Interviewer: The target is a Tyr recombinase domain-containing protein from Acinetobacter: MTTVSRPKKPPPCNRRASDDEINAILEICNYADNKKISTKAQEVGWAVLFAIETAMRLGEITSMTWENVHIDAMYVHLPDTKNGLSRNIPLSEKAEHLLLKIKNRNHGNVLSISSETLSTLFRRYRNQCGIEDL
The starting antibody Fv, its heavy (HC) and light (LC) chains each numbered sequentially, is: VH: QVQLQQSGPEDVKPGASVKISCKASGYSIPDPLDTFNWVKQSPGKGLEWLAHIYFSGSKDYNPSLKSRATLTVDKSSSTVYLELRSLTSEDSSVYYCARPDYDESGGAEYYWGQGTTVTVSS VL: DIVMTQTPSSLPVSLGDQASISCRSSQSLVNSNGRNQLEWYLQKPGQSPKLLIYKVSKRYSGVPDRFSGSGSGTDFTLKISRVEAEDLGIYYCFQRAGIPFTFGAGTKLELK

Backbone model:
Amino acid sequence: MTTVSRPKKPPPCNRRASDDEINAILEICNYADNKKISTKAQEVGWAVLFAIETAMRLGEITSMTWENVHIDAMYVHLPDTKNGLSRNIPLSEKAEHLLLKIKNRNHGNVLSISSETLSTLFRRYRNQCGIEDL
Amino acid sequence: QVQLQQSGPEDVKPGASVKISCKASGYSIPDPLDTFNWVKQSPGKGLEWLAHIYFSGSKDYNPSLKSRATLTVDKSSSTVYLELRSLTSEDSSVYYCARPDYDESGGAEYYWGQGTTVTVSS
Amino acid sequence: DIVMTQTPSSLPVSLGDQASISCRSSQSLVNSNGRNQLEWYLQKPGQSPKLLIYKVSKRYSGVPDRFSGSGSGTDFTLKISRVEAEDLGIYYCFQRAGIPFTFGAGTKLELK
């Protein structure tokens, strides 16, 4: 039985979401492959899918600019960060499709939402689906 | 309808440089994934991919160019440039620019310029 | 560099024949940055190349269904079920799976 007090070191919650969990989140985001991306909620759904395909963290995705995207060479360049070295992320065919789908929504940054907004909305939608460990 | 118009033929001597232009017309809304590829074709020989530049200014080069090439984009005129330096007779070729235009379904439409002939002779 | 080996170099045909052109990569294109980035082009005399097939097997818009592409990994094939006069020219395969992107040496489809 977990205690009512705050544990010093909670167990890791680093699991992959199931297909059903992903689909539930996408439904709340109003995200579908056949729908144009026009809302911040839809950007959250897009970001979840892109994270799955690239293994990028959501903060990296919100910071991504079109200058970082080398679509013909099938990679995204992540610039050096305070905690890491720059790297190139290979794009799968599904990641390519996601980028092509959103390419006309924003200029400069790929997404319009901030890392903080994405995290807040993702937690809200996740909680609405009854998912607690993502 | 997008069209690519390349600069005219160049006759130069070994050791010289050339700067070839490729102007896109029929431009509509800026596409951040616009990519201009440069492809070389020697007389009676096949095709060689040289480099590409995105409208954003990002670029990748074929290492065979050995740092002799520079790609630039002028966004205000929708013109891409390929500069080749230290030319030899092996650089005598037709140089094409080509632009894929990707739709949301992952299909691509390819637009090719008419080619620019570069002749390097003593 | 990924070397693309194209065979045959010349393919004489009669109109109405089936034609088959092979392209083999020195590395699996599945293990590169972009899976299935294998394209086929046709270049007619005095013209720039024109895209026929992309992503191994997808026909470009307006390309007749007598053209088909197949293959995976390192071995790829372009087939023309019934050659017409407009199909004559030089065919190239092209990989965009790894930089530098590379073309095959070409296959000249010509009348006997």
């Amino acid at each position: 039985m977990t205690t009512v007090s705050r544990p010093k070191k909670p167990p890791p919650c680093n699991r992959r979401a199931s297909d059903d969990e992903i689909n539930a989140i996408l439904e709340i985001c109003n995200y579908a492959d056949n729908k144009k991306i026009s809302t911040k909620a839809q950007e959250v759904g897009w970001a979840v899918l892109f994270a799955i395909e690239t293994a990028m963290r959501l903060g990296e995705i919100t910071s991504m600019t079109w200058e970082n995207v080398h679509i013909d060479a099938m990679y995204v360049h992540l610039p050096d960060t305070k905690n890491g070295l720059s790297r190139n992320i290979p794009l799968s065919e599904k990641a390519e499709h996601l980028l092509l789908k959103i390419k006309n929504r924003n200029h400069g940054n790929v997404l319009s939402i901030s890392s903080e907004t994405l995290s807040t909305l993702f937690r809200r939608y996740r909680n609405q689906c009854g998912i607690e460990d993502l | 309808q997008v069209q690519l118009q390349q600069s005219g033929p160049e006759d130069v001597k070994p050791g010289a440089s050339v700067k070839i232009s490729c102007k896109a017309s029929g431009y509509s809304i800026p596409d951040p994934l616009d990519t201009f590829n440069w492809v070389k074709q020697s007389p009676g020989k096949g095709l060689e991919w040289l480099a590409h530049i995105y409208f954003s200014g990002s670029k990748d080069y074929n290492p065979s160019l050995k740092s002799r090439a520079t790609l630039t984009v002028d966004k205000s005129s929708s013109t891409v440039y390929l500069e080749l330096r230290s030319l030899t007779s092996e650089d005598s070729s037709v140089y094409y620019c080509a632009r894929p235009d990707y739709d949301e379904s992952g299909g691509a439409e390819y637009y090719w310029g008419q080619g620019t002939t570069v002749t390097v002779s003593s | 560099d990924i070397v693309m080996t194209q065979t045959p170099s010349s393919l004489p045909v009669s109109l109405g024949d089936q034609a088959s052109i092979s392209c083999r990569s020195s590395q699996s294109l599945v293990n590169s940055n972009g899976r299935n980035q294998l394209e086929w082009y046709l270049q007619k005399p005095g013209q720039s190349p024109k895209l026929l097939i992309y992503k191994v097997s997808k026909r470009y818009s307006g390309v007749p269904d007598r053209f088909s592409g197949s293959g995976s990994g390192t071995d790829f094939t372009l087939k023309i079920s019934r050659v017409e006069a407009e199909d004559l020219g030089i065919y190239y395969c092209f990989q965009r799976a790894g930089i530098p992107f590379t073309f095959g040496a070409g296959t000249k489809l010509e009348l006997k």
How does it sit?

Designer: Its HC loops cover target Trp66 through Asp72, with HC Leu33 against a largely hydrophobic patch and several polar side chains around target Asp72. Every structure and binding effect here comes from computation, not measurement. Residues without an HC or LC label are the target's.

Interviewer: What about HC Tyr54 to Phe and Asp60 to Glu, with LC Asn36 to Thr and Ile99 to Val?

Designer: The predicted effect is strongly negative, and no reliable pose emerges. In the starting design, CDR-H2's HC Tyr54 hydrogen-bonds to the backbone of His70, Ile71 and Asp72. Phe lacks the hydroxyl, a plausible cause, though the mutations are not separated.

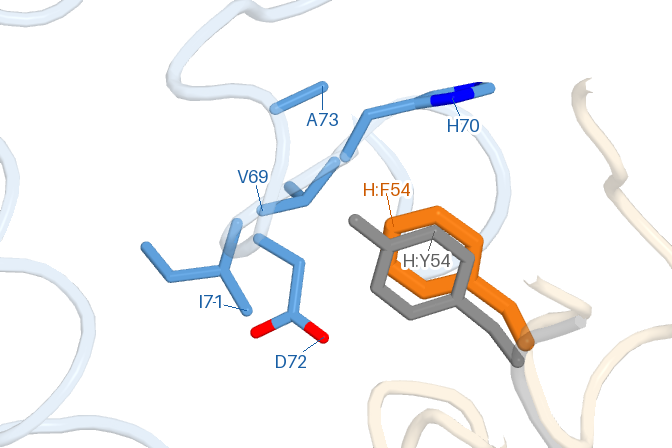
HC Tyr54 to Phe, overlaid on the earlier pose near His70, Ile71 and Asp72, with old side chain gray, new orange and target blue. The close-ups each come from a single predicted structure, whose polar contacts are dashed; a bond that most other predictions lack is treated as absent in the text.

Interviewer: And HC Pro30 to Thr and Glu109 to Gln, with LC Ser32 to Ala?

Designer: This is a better predicted binder and becomes the incumbent, the design later mutations build on. None of the original residues holds a steady contact, and among the replacements only HC Thr30, in CDR-H1, grazes His107. The contacts don't explain the gain.

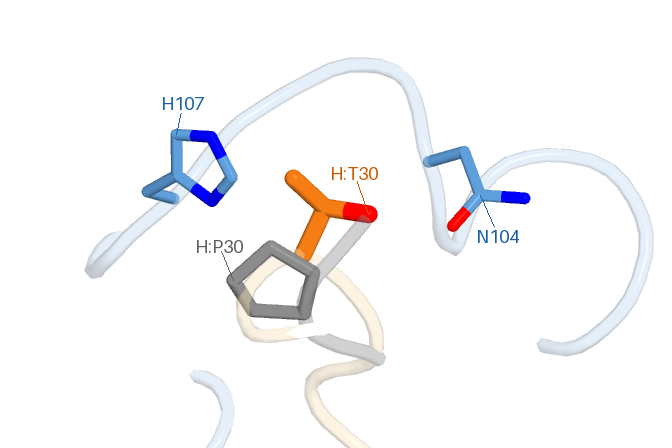
HC Pro30 to Thr near Asn104 and His107.

Interviewer: How about HC Tyr102 to Glu and Glu104 to Trp, with LC Lys55 to Arg and Lys58 to Val?

Designer: A much poorer predicted binder, with no trustworthy placement. In the incumbent, CDR-H3's HC Tyr102 hydrogen-bonds to Asp72, while LC Lys55 and Lys58 form salt bridges with Glu96 and Glu93 respectively. Glu may repel Asp72, and Val cannot pair with an acid.

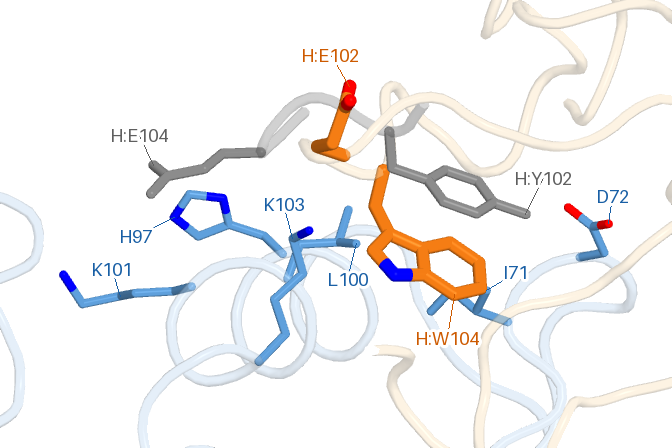
HC Tyr102 to Glu and Glu104 to Trp, overlaid on the earlier pose near Asp72, His97 and Leu100.

Interviewer: What follows from HC Pro32 to Trp, Thr35 to Tyr and Glu104 to Asp?

Designer: The predicted effect is sharply negative, leaving the pose uncertain. In CDR-H1, the incumbent's HC Pro32 rests against Trp66 and Lys103, and HC Thr35 brushes Asp72. Bulky aromatics may crowd that loop.

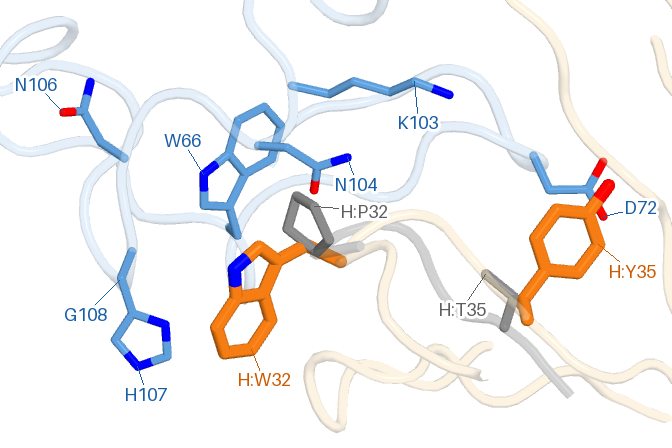
HC Pro32 to Trp and Thr35 to Tyr near Trp66, Asp72 and Lys103.

Interviewer: And HC Leu33 to Asn, Tyr54 to Phe and Asp60 to Thr?

Designer: The variant is a far poorer predicted binder, without a dependable pose. HC Leu33 ordinarily nestles among Trp66, Val69, Ile71 and Lys103, where polar Asn probably fits badly. The hydrogen bonds from HC Tyr54, and from HC Asp60 to His70 and Tyr75, are also at risk.

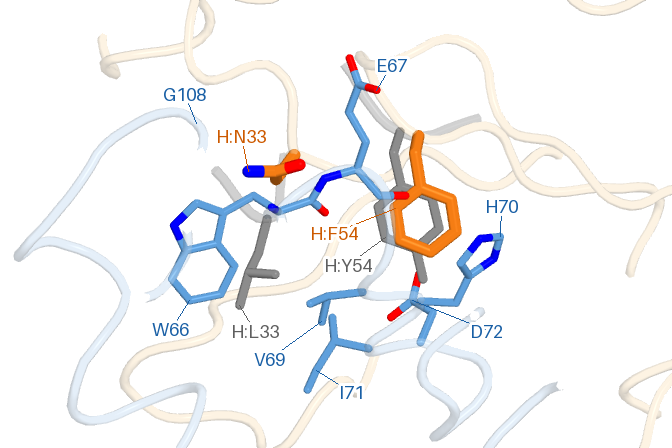
HC Leu33 to Asn and Tyr54 to Phe, overlaid on the earlier pose near Trp66, Val69 and Ile71.

Interviewer: What of HC Ser56 to Lys, Glu104 to Leu and Gly106 to Val?

Designer: Strongly negative in predicted effect, with no clear docking. The incumbent's HC Ser56 lies against Glu67, and HC Gly106 skims Glu96 and Leu100. Lys might seem suited to Glu67, but larger side chains could obstruct either approach.

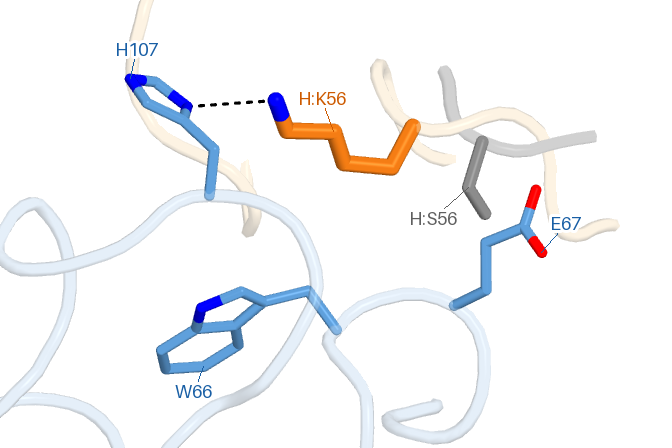
HC Ser56 to Lys near Trp66 and Glu67.

Interviewer: Suppose we take HC Pro32 to Ser, Pro100 to Ile and Gly106 to Pro, with LC Ile99 to Pro?

Designer: That gives a much poorer predicted binder, which cannot be placed confidently. The mutations replace HC Pro32 beside Trp66 and LC Ile99 against Ala73. Each adds or removes a proline, which restricts the backbone, so altered loop shapes may be responsible.

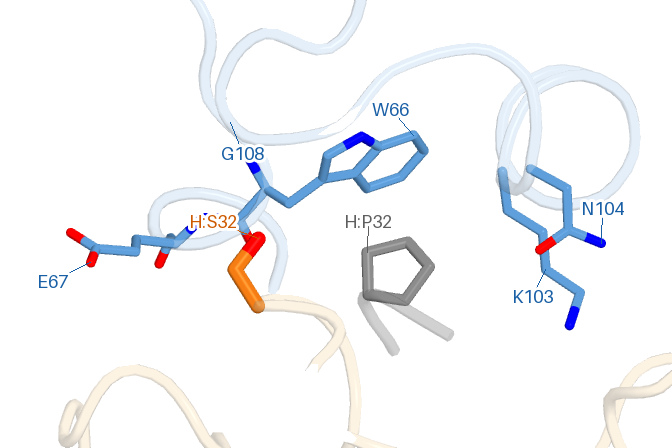
HC Pro32 to Ser, overlaid on the earlier pose near Trp66 and Lys103.

Interviewer: And HC Leu33 to Phe and Asp60 to Asn, with LC Arg35 to Gln?

Designer: The predicted effect is heavily negative, and the pose is unresolved. Phe keeps HC position 33 hydrophobic but changes its shape. Asn removes the charge beside His70 and Tyr75, and Gln removes the one CDR-L1 holds against Glu93. Any could matter.

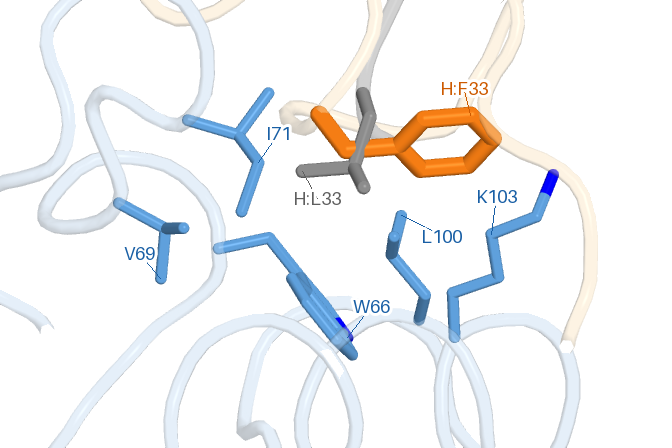
HC Leu33 to Phe, overlaid on the earlier pose near Trp66, Val69 and Ile71.

Interviewer: How do HC Pro32 to Ile, Tyr54 to Ile, Ser56 to Ala and Asp60 to Glu fare?

Designer: They make a far poorer predicted binder, lacking a credible pose. Ile offers neither the ring nor the hydroxyl of HC Tyr54, so it probably cannot maintain the His70 packing and neighboring backbone bonds. Its share of the loss is unknown.

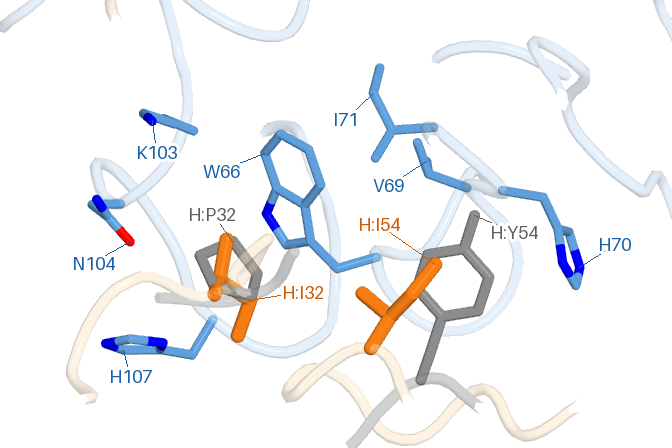
HC Tyr54 to Ile and Pro32 to Ile near Trp66, His70 and Ile71.

Interviewer: What about HC Tyr102 to Phe and Asp103 to Glu, with LC Asn33 to Thr?

Designer: The predicted effect is negative. HC Tyr102 bonds to Asp72 and packs against Ile71 and Leu100, whereas Phe holds no steady contact, suggesting that a hydrogen-bond donor helps here. HC Glu103 loses a faint touch on Leu100, and LC Thr33 stays peripheral.

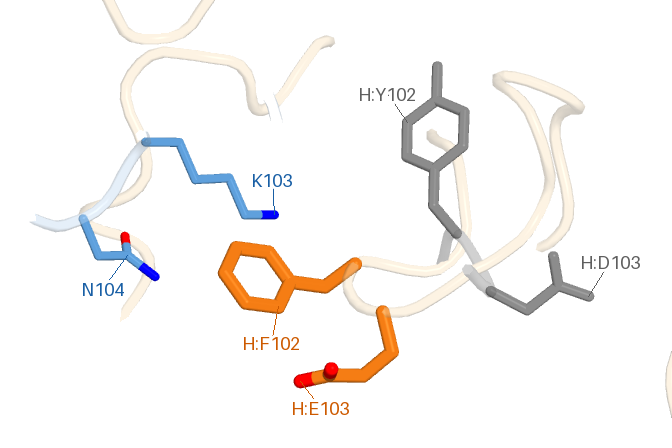
HC Tyr102 to Phe and Asp103 to Glu near Lys103 and Asn104, with the old binder overlaid on the new pose.

Interviewer: And HC Asp60 to Glu, Tyr102 to Arg and Asp103 to Ser, with LC Asn33 to Ala?

Designer: This variant is a far better predicted binder and becomes the incumbent. HC Arg102 replaces a hydrogen bond to Asp72 with a salt bridge and retains the Leu100 packing. HC Glu60 keeps the bonds to His70 and Tyr75, while HC Ser103 makes no steady contact. LC Ala33 settles against Pro90 and Ser92, which Asn only grazes, and LC Arg35 gains a bond to Leu91's backbone. Charge pairing and closer fit plausibly help, but no mutation is isolated.

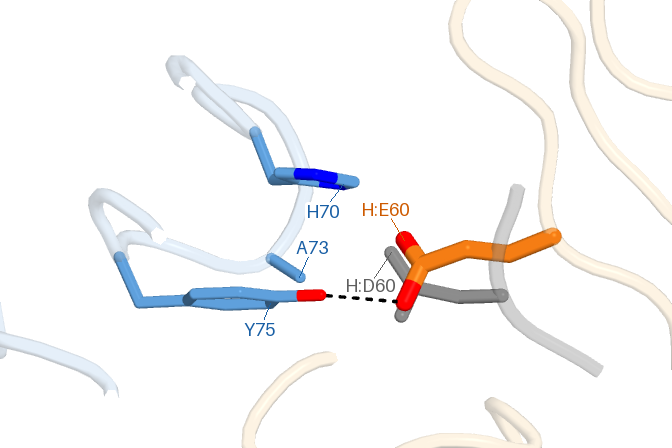
HC Asp60 to Glu near His70, Ala73 and Tyr75.

Interviewer: From there, what about HC Asp31 to Pro, Ser56 to Ile and Ser58 to Lys?

Designer: The predicted effect is strongly negative. Pro forfeits HC Asp31's salt bridge with Lys103, HC Ile56 keeps Trp66 but loses Glu67, and HC Glu60 loses its Tyr75 bond. New contacts, including one from HC Lys58 to Val69's backbone, apparently cannot compensate.

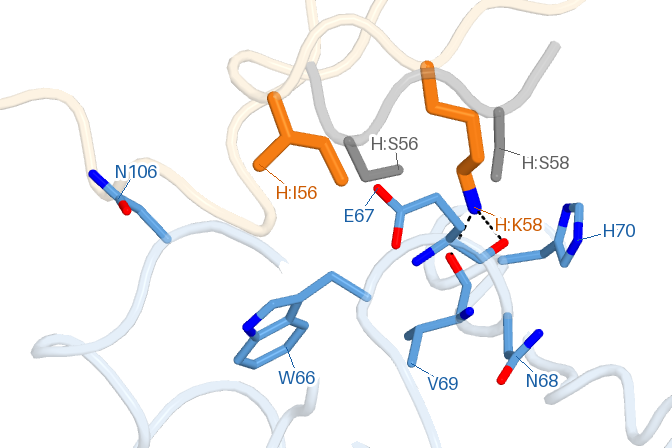
HC Ser58 to Lys and Ser56 to Ile near Trp66, Glu67 and Val69.

Interviewer: And HC Leu33 to Phe and Tyr54 to Asp, with LC Ala33 to Pro and Arg35 to His?

Designer: It is a much poorer predicted binder. HC Phe33 keeps the hydrophobic patch and adds Leu100, but HC Asp54 gives up the backbone bonds and merely brushes Val69. LC Pro33 loosens, and LC His35 loses all of arginine's steady contacts, including a Glu96 salt bridge. Those losses probably dominate.

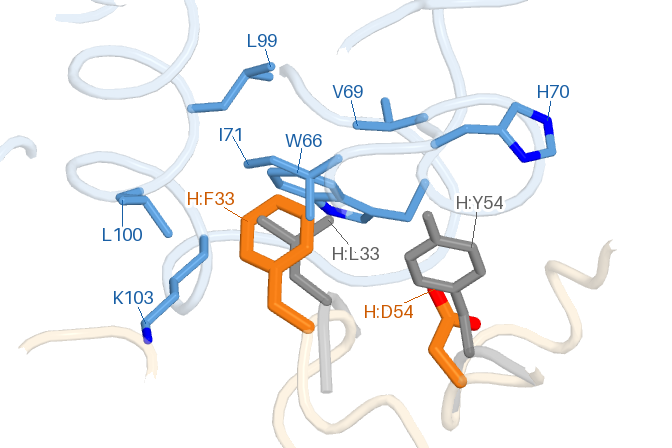
HC Leu33 to Phe and Tyr54 to Asp near Trp66, Val69, Ile71 and Leu100.

Interviewer: What happens with HC Asn37 to Ser and Ser58 to Arg, plus LC Ala33 to Arg?

Designer: The predicted effect is negative by a wide margin. HC Ser37 loses a light touch on Asp72, and HC Arg58 trades the Glu67 backbone bond for one to His70. LC Arg33 reaches Thr54, but LC Arg35 loses its Leu91 bond. The long side chains may displace their neighbors.

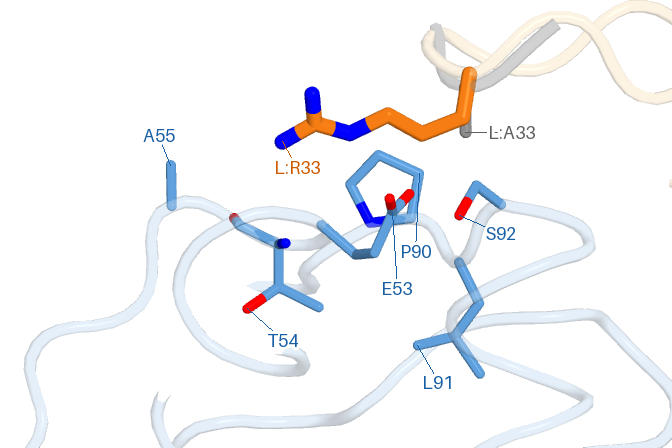
LC Ala33 to Arg near Thr54, Pro90, Leu91 and Ser92.

Interviewer: Which design is best overall?

Designer: The incumbent with HC Thr30, Glu60, Arg102, Ser103 and Gln109, plus LC Ala32 and Ala33. It is a far better predicted binder than the start, with a moderately confident interface: VH: QVQLQQSGPEDVKPGASVKISCKASGYSITDPLDTFNWVKQSPGKGLEWLAHIYFSGSKEYNPSLKSRATLTVDKSSSTVYLELRSLTSEDSSVYYCARPDRSESGGAQYYWGQGTTVTVSS VL: DIVMTQTPSSLPVSLGDQASISCRSSQSLVNAAGRNQLEWYLQKPGQSPKLLIYKVSKRYSGVPDRFSGSGSGTDFTLKISRVEAEDLGIYYCFQRAGIPFTFGAGTKLELK

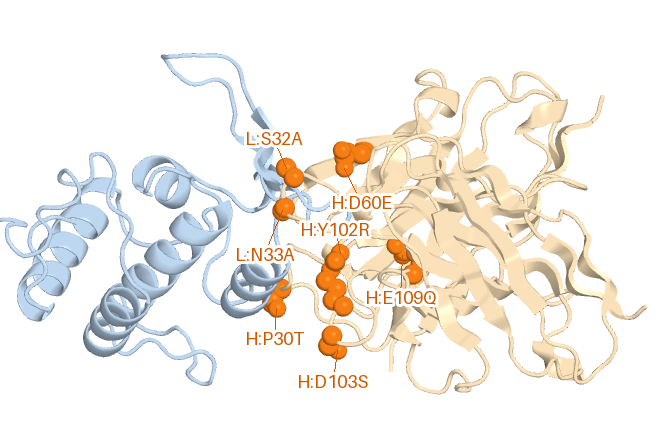
The final complex, target pale blue and binder pale orange, with changed side chains as orange spheres.

Interviewer: What does this target want from a binder?

Designer: The predictions favor hydrophobic HC Leu33 against Trp66, Val69 and Ile71, and HC Tyr54 bonding to the backbone of Ile71 and Asp72. They favor complementary charges: HC Arg102 with Asp72, HC Asp31 with Lys103, LC Arg35 with Glu96 and LC Lys55 with Glu93. An acid at HC 60 suits His70 and Tyr75, and small residues suit HC 56, HC 58 and LC 33. They disfavor bulk at those small positions, replacing HC Pro32 or Tyr54, and Glu or Phe at HC 102. Since mutations always come in groups, each preference remains an inference.